# Substitutions in a minibinder against an RNA polymerase sigma factor

The target was an RNA polymerase sigma factor from Actinomycetota, or possibly one domain of it.

Target sequence: MRRAKAGSLADFDALFHSHWPRAYRAAYLIVHDAAAAEDIAQEAFIAAIRALDRFDRRRPFGPWLHRIVVNRAIDWTRTRALRREVAGGGADESRDAAAPQEPTRPYSDELATALATLSAEHRAVIVLRHLLEYTPGEIAQLLDLPRGTVNSRLRRGLDQLEAELGEVEP

Starting binder sequence: VSERRLRALDDVIARQIKAVRAVLRRNPRLSPETRETLERLLEELDRIRERVKEALDGDEDDWQELVEEFYDVREAIKEELRR

Here is the predicted structure of the unmutated complex.
């Protein structure tokens, strides 16, 4: 017997505000751009509004929302990288024109900086695993990836983070 | 269901308004043209919220149109901030 979807609609109505901070933080840790993270979170919630009465009871709202957030964030980083390559430099620095909400970060600035050295795909699985607390199997389902791919990305991503933060063992 | 959608939409619009107002406060050196455009878009967001409130009080089920209008304004804000 599957677990009831009790969290799907109730989570949406009762937990909308608690889902938002995590969605924003997840997006921010992947894109490292406050305006983009806000936009990604808003787009995910607009999609949720549109899909509310079609929601599958087998698929809880949280994982469904986080799939949209993470995939959009990966796409954004790829598009940003392509624009920088085409523009020949300098176009990347939009002023951080408007982090309209400076979120309380779940990680230190040092950790956020280290995450930025990873590819977006490695950041995404680390965010799903350690911020959003999905298991590797759940991540594989969420991203439509083989379990081995998820495990490899987690291991390589964590190894690179350790190298970046390396000697900091307080 | 429509009430829940409309309330969720209102929350998302309110966050967008707060975000744009923070931009205006944090960046006093925005060009006058950009500032004016963002303020017009804020007025459009306010008008959409008024219609959401009317839909919540009335019998109309316009949530799809309201979502599309919000999305259009959101895209205009993104375009302006991309400059």
């Amino acid at each position: 017997m599957r677990r009831a979807k009790a969290g799907s609609l109730a989570d949406f109505d009762a937990l909308f505000h608690s889902h938002w901070p995590r969605a924003y933080r997840a997006a921010y840790l992947i894109v490292h751009d406050a305006a983009a993270a806000e936009d990604i979170a808003q787009e995910a919630f607009i999609a949720a509004i549109r899909a509310l009465d079609r929601f599958d009871r087998r698929r809880p709202f949280g994982p469904w929302l986080h799939r949209i957030v993470v995939n959009r964030a990966i796409d954004w980083t790829r598009t940003r990288a392509l624009r920088r390559e085409v523009a020949g430099g300098g176009a990347d620095e939009s002023r951080d024109a408007a982090a309209p909400q400076e979120p309380t970060r779940p990680y230190s600035d040092e950790l956020a900086t280290a995450l930025a050295t990873l590819s977006a795909e490695h950041r995404a699985v680390i965010v799903l695993r350690h911020l959003l607390e999905y298991t590797p199997g759940e991540i594989a389902q969420l991203l439509d990836l083989p379990r081995g791919t998820v495990n490899s990305r987690l291991r390589r991503g964590l190894d690179q983070l350790e190298a970046e933060l390396g000697e900091v063992e307080p | 269901v429509s009430e829940r959608r409309l309330r969720a939409l209102d929350d998302v619009i309110a966050r967008q308004i707060k975000a744009v107002r923070a931009v205006l406060r944090r960046n006093p050196r925005l060009s006058p043209e950009t500032r004016e455009t963002l303020e017009r878009l804020l007025e459009e967001l306010d008008r959409i919220r008024e219609r959401v409130k009317e839909a919540l009080d009335g019998d109309e089920d316009d949530w799809q149109e309201l979502v599309e209008e919000f999305y259009d304004v959101r895209e205009a804000i993104k375009e302006e901030l991309r400059r």

All structures and effects described here were computed rather than measured, and real binding may differ.

## Binder helix 1 and the following loop

Predicted affinity for the R5H variant stayed about level with the starting sequence, which served as the working design. In helix 1, binder Arg5 had packed against target Ile49 and Leu52, hydrogen-bonded to the Ile49 backbone and formed a salt bridge with Asp53. Histidine kept only the Ile49 interactions. Binder Arg4 also lost target Asp13, while binder Glu3 reached target Leu9. The salt bridge from position 5 seemed dispensable, but the substitution was not adopted.

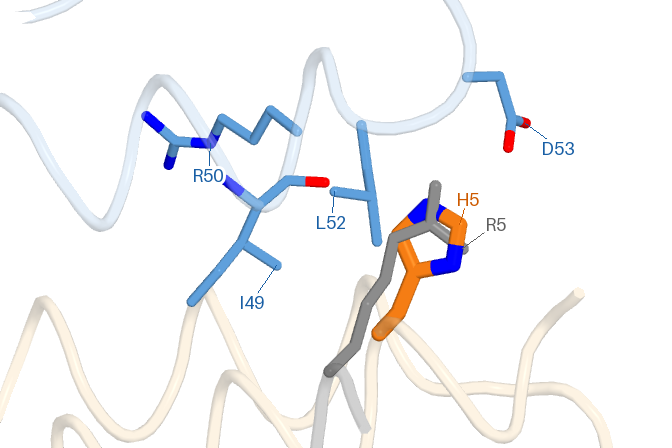
R5H near target Ile49, Leu52 and Asp53, with the old side chain in gray, the new one in orange and target residues in blue. Each close-up shows one of several predicted models, with close polar atoms joined by dashes; a bond that most other predictions lack is treated as absent in the text.

The R5M variant's predicted affinity sank far below that of the working design, and the binder could not be placed reliably. Methionine lacks the side-chain hydrogen-bond donors of arginine and histidine, so the bond to the target Ile49 backbone may have mattered more than a positive charge.

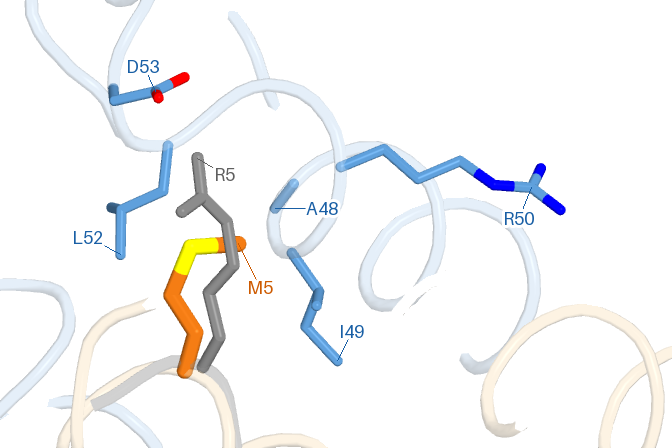
R5M, superimposed on the working design's pose, beside target Ile49, Leu52 and Asp53.

According to the prediction, R15A made the binder much worse at holding the target. Binder Arg15, in helix 1, had rested against target Trp20, and no dependable complex emerged without it. Arginine can lay its long, positively charged side chain across an aromatic ring, which alanine was presumably too short to reach.

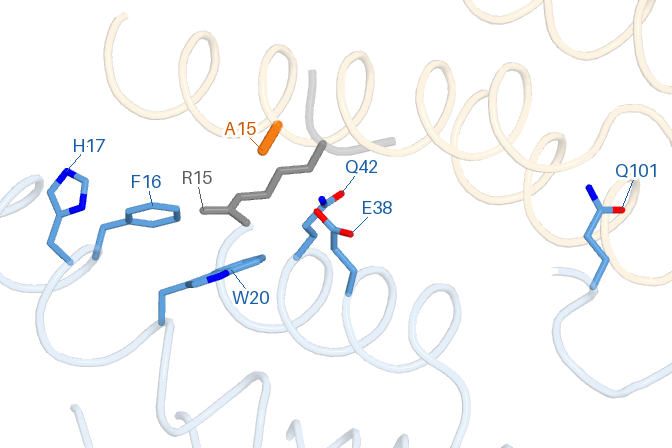
R15A with target Trp20, Glu38 and Gln42 among the surrounding residues.

N27V made predicted binding far weaker. Binder Asn27 lay in the loop after helix 1 and had no consistent target partner, so the contacts did not explain why the variant lacked a well-defined binding mode. Asparagine often supports turns that branched valine fits poorly, making an effect on the binder's fold possible.

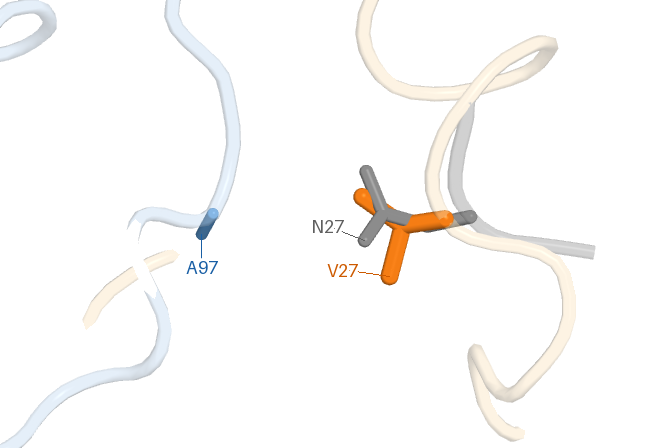
N27V, overlaid on the working design's pose, with target Ala97.

## The polar stretch from target Glu38 to Glu43

The net effect of R15N, Q16L, V23L and R74S was to reduce predicted binding sharply, leaving the binder's position uncertain. In helix 1, binder Arg15 had contacted target Trp20 and binder Gln16 had hydrogen-bonded to target Gln42, while binder Val23 had no regular partner. In helix 3, binder Arg74 had formed salt bridges with target Asp39 and Glu43, hydrogen-bonded to Gln42 and leaned on Ile46. The replacements probably dismantled much of this network, although their individual effects could not be separated.

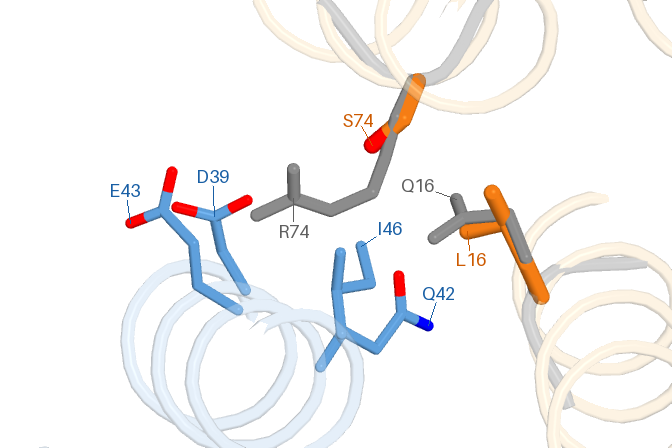
R74S and Q16L, placed on the working design's pose, facing target Asp39, Gln42, Glu43 and Ile46.

Predicted affinity for the variant combining V67D, E68D, R74Y and E75Y dropped steeply, with no reliable bound structure. All these positions lay in helix 3. Binder Val67 had packed against target Arg50, and binder Glu68 had paired with its charge. Aspartates would put a charge at the first contact and shorten the second. Removing binder Glu75 might have eased repulsion from target Glu43, but any benefit was apparently outweighed, perhaps by losing the salt bridges of binder Arg74.

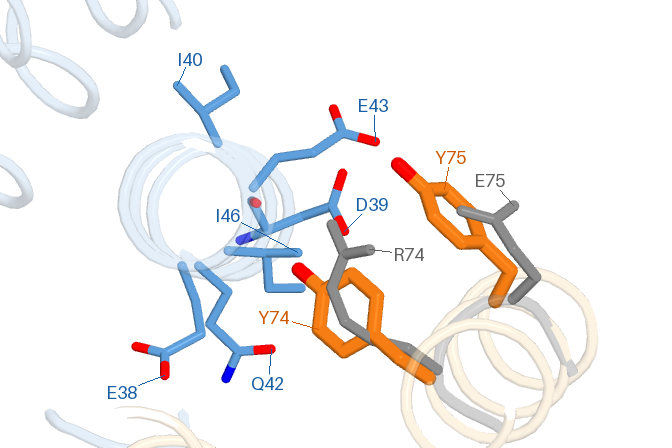
R74Y and E75Y, superimposed on the working design's pose, near target Asp39, Gln42, Glu43 and Ile46.

With K18R, A19L, R26H and E75R together, computed affinity fell far below that of the working design. In helix 1, binder Lys18 had made no lasting contact, binder Ala19 had only grazed target Glu38, and binder Arg26 had formed a salt bridge with target Glu102. E75R offered a complementary charge to target Glu43, yet the variant found no convincing placement. Crowding at position 19 and loss of the salt bridge were both plausible causes.

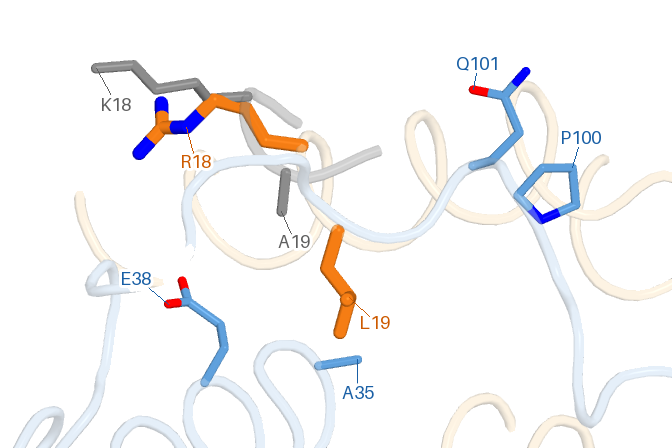
A19L and K18R near target Ala35, Glu38, Pro100 and Gln101.

In the prediction, K78R left the binder much less able to hold the target. Binder Lys78, in helix 3, had both packed against target Asp39 and formed a salt bridge with it. Arginine preserved the charge, so that pairing did not readily explain the loss of a well-defined complex. Its broader end group may have fitted less well.

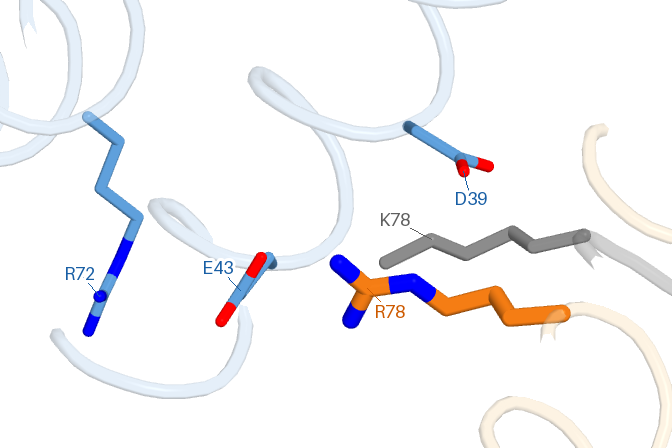
K78R beside target Asp39, Glu43 and Arg72.

A19F made modelled binding far weaker and left the bound orientation unresolved. Binder Ala19 had sat just within reach of target Glu38, where a large nonpolar ring may have lacked room or shielded the charge from water. The earlier variant containing A19L was consistent with a need for a small residue, and the starting sequence remained the working design.

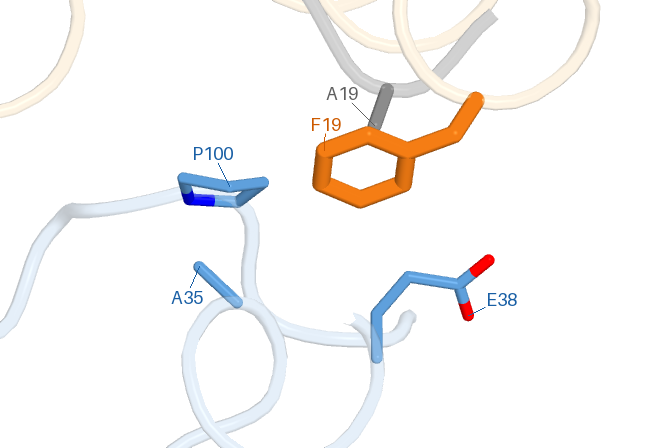
A19F facing target Ala35, Glu38 and Pro100.

In essence, Y71V boosted predicted binding greatly, and it entered the working design. Binder Tyr71, in helix 3, had hydrogen-bonded to target Glu43 and packed against Ile46. Valine kept only the nonpolar contact. Binder Lys78 gained a salt bridge with target Glu43 and binder Arg4 reached target Phe12, although binder Gln16 lost its hydrogen bond to target Gln42. The smaller side chain may have let the helices settle into a better fit, worth more than the lost hydrogen bonds.

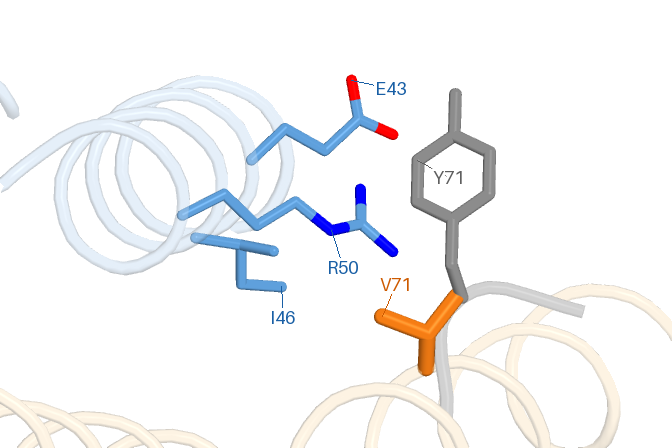
Y71V with target Glu43, Ile46 and Arg50.

## The aromatic patch around target Phe16 and Trp20

Predicted affinity for the D11Y variant was essentially unchanged, and the substitution was not retained. In the working design, binder Asp11 of helix 1 lay against target Phe16 and near the like charge of target Asp13. Tyrosine removed that charge and contacted target His17 and Trp20. Binder Arg4 also met target Leu9, and binder Ala8 met target Phe16. These contacts did not explain the absence of a gain.

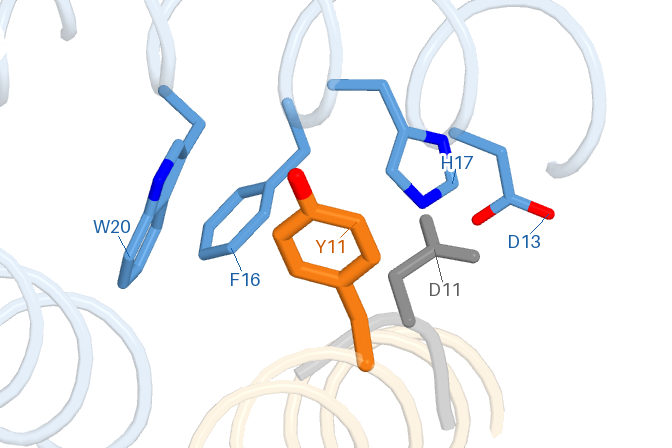
D11Y among target Asp13, Phe16, His17 and Trp20.

The D11F variant's predicted affinity rose above that of the working design, and the substitution was carried forward. Like tyrosine, phenylalanine removed the charge near target Asp13 and packed against His17 and Trp20, but it also reached target Phe45. Binder Arg7 and Ala8 gained contacts with target Asp13 and Phe16, respectively. Because the two aromatic residues differ only by a hydroxyl group, the patch appeared to prefer a wholly nonpolar ring.

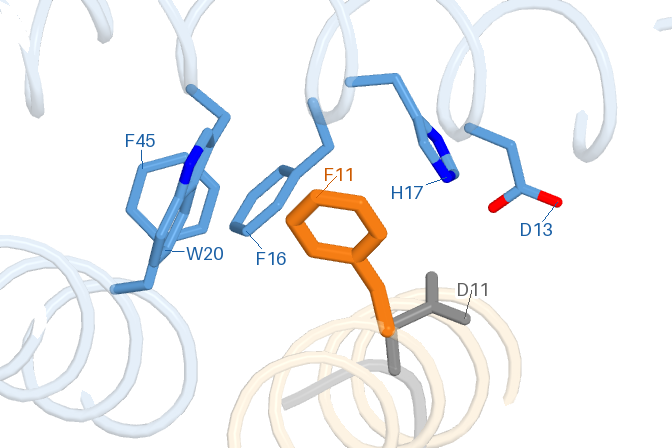
D11F among target Asp13, Phe16, His17, Trp20 and Phe45.

## The binder's N-terminal end and both contact helices

According to the prediction, V1R, E3D, R5H and A22L together made the binder better at holding the target, and all joined the working design. Binder Val1, at the chain's tip, and Ala22, in helix 1, had only brushed target Leu52 and Pro100, respectively, and their replacements had no consistent partners. Binder Asp3 kept the contact with target Leu9. Binder His5 packed against target Ile49 and Leu52 without arginine's hydrogen bond or salt bridge. Elsewhere, binder Ala8 gained target Phe12 and binder Arg15 gained target Gln42.

No single substitution could be credited, and R5H alone had been neutral in the starting sequence. Since histidine was tolerated here without the backbone hydrogen bond, that bond was at best a partial explanation for the R5M result.

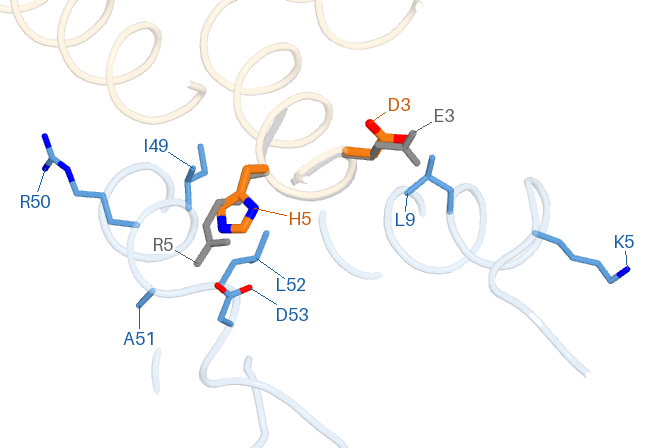
R5H and E3D near target Leu9, Ile49, Leu52 and Asp53.

Combining R7E, Q16A, V71R and R74L made predicted binding far weaker. In helix 1, binder Glu7 replaced a salt bridge to target Asp13 with a like-charge pairing, and binder Ala16 scarcely reached target Gln42. In helix 3, binder Arg71 gained a salt bridge with target Glu43 but approached the positive target Arg50. Binder Leu74 touched target Gln42 but gave up arginine's hydrogen bond to it, along with the Asp39 salt bridge and Ile46 packing. Poorer charge matching and lost polar contacts probably contributed together.

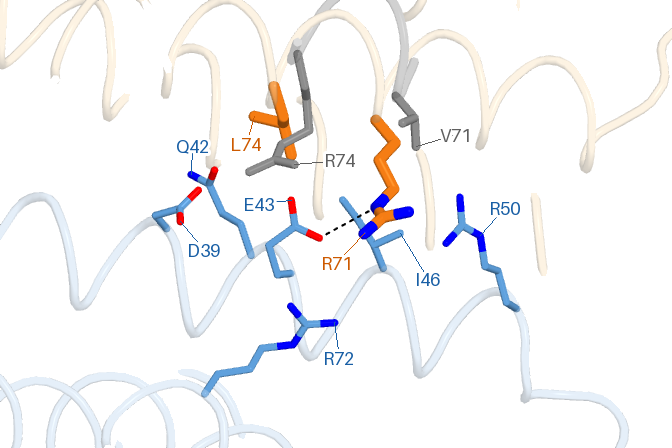
R74L and V71R facing target Asp39, Gln42, Glu43, Ile46 and Arg50.

The overall effect of L9I, F11E, R74M and K78Y was a large reduction in predicted binding, with no trustworthy placement of the binder. Binder Leu9, in helix 1, had packed against target Ile49, and isoleucine changed its shape. Glutamate put a charge where binder Phe11 had nestled among target Phe16, His17, Trp20 and Phe45. Replacing binder Arg74 and Lys78 removed the positive charges facing target Asp39 and Glu43. Any of these changes could have contributed.

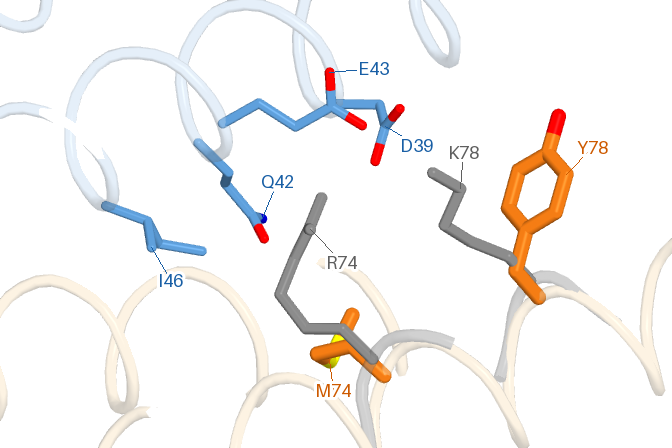
K78Y and R74M, overlaid on the working design's pose, near target Asp39, Gln42, Glu43 and Ile46.

Predicted affinity for the D3R variant stayed about the same, and the working design kept aspartate. At the start of helix 1, binder Arg3 touched target Leu9 just as aspartate and glutamate had, suggesting that this contact depended little on charge.

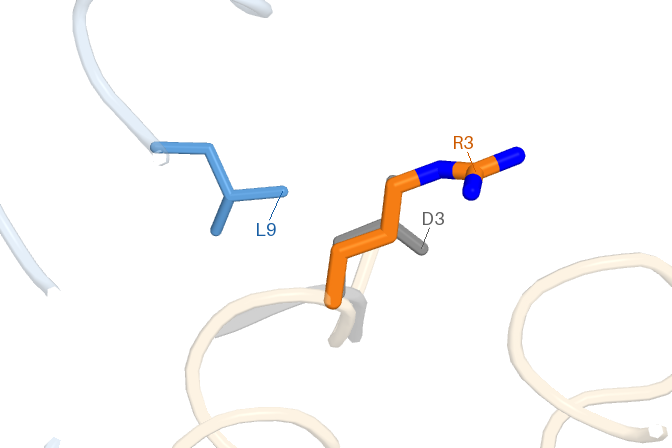
D3R beside target Leu9.

## The interface as a whole

The best design carried V1R, E3D, R5H, D11F, A22L and Y71V. Its predicted binding was far stronger than that of the starting sequence, and its interface was modelled with confidence.

Final binder sequence: RSDRHLRALDFVIARQIKAVRLVLRRNPRLSPETRETLERLLEELDRIRERVKEALDGDEDDWQELVEEFVDVREAIKEELRR

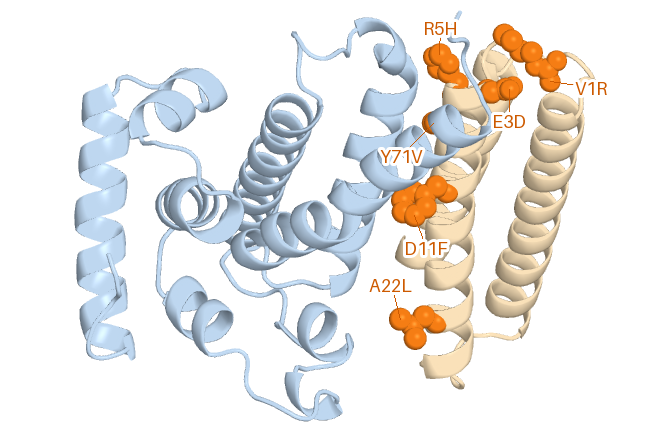
The whole final complex, with the target in pale blue, the binder in pale orange and side chains that differ from the start as orange spheres.

The predictions favored a nonpolar center with closely fitted side chains. The clearest preferences were for phenylalanine at binder position 11, against target Phe16, His17, Trp20 and Phe45, and for compact valine at binder position 71, against target Ile46. Tyrosine did less well at both. Binder Ala8, Leu9, Val12, Trp63 and Phe70 completed the packing over target Phe12, Phe45, Ile46 and Ile49, although none was varied alone.

Around that center, the predictions favored long polar side chains and complementary charges. Single substitutions supported keeping binder Arg15 beside target Trp20 and Glu38, and binder Lys78 beside target Asp39 and Glu43. Support came only from combined substitutions for binder Arg7, Gln16, Glu68 and Arg74, which faced target Asp13, Gln42, Arg50 and Asp39, respectively. Binder position 5 accepted arginine or histidine, and position 3 accepted either charge.

The predictions disfavored methionine at binder position 5, alanine at 15, a bulky residue at 19, valine in place of the loop's Asn27 and even the conservative change to arginine at 78. Less directly, they argued against placing a charge in the aromatic patch or stripping positive residues from the face opposite the target's acidic side chains.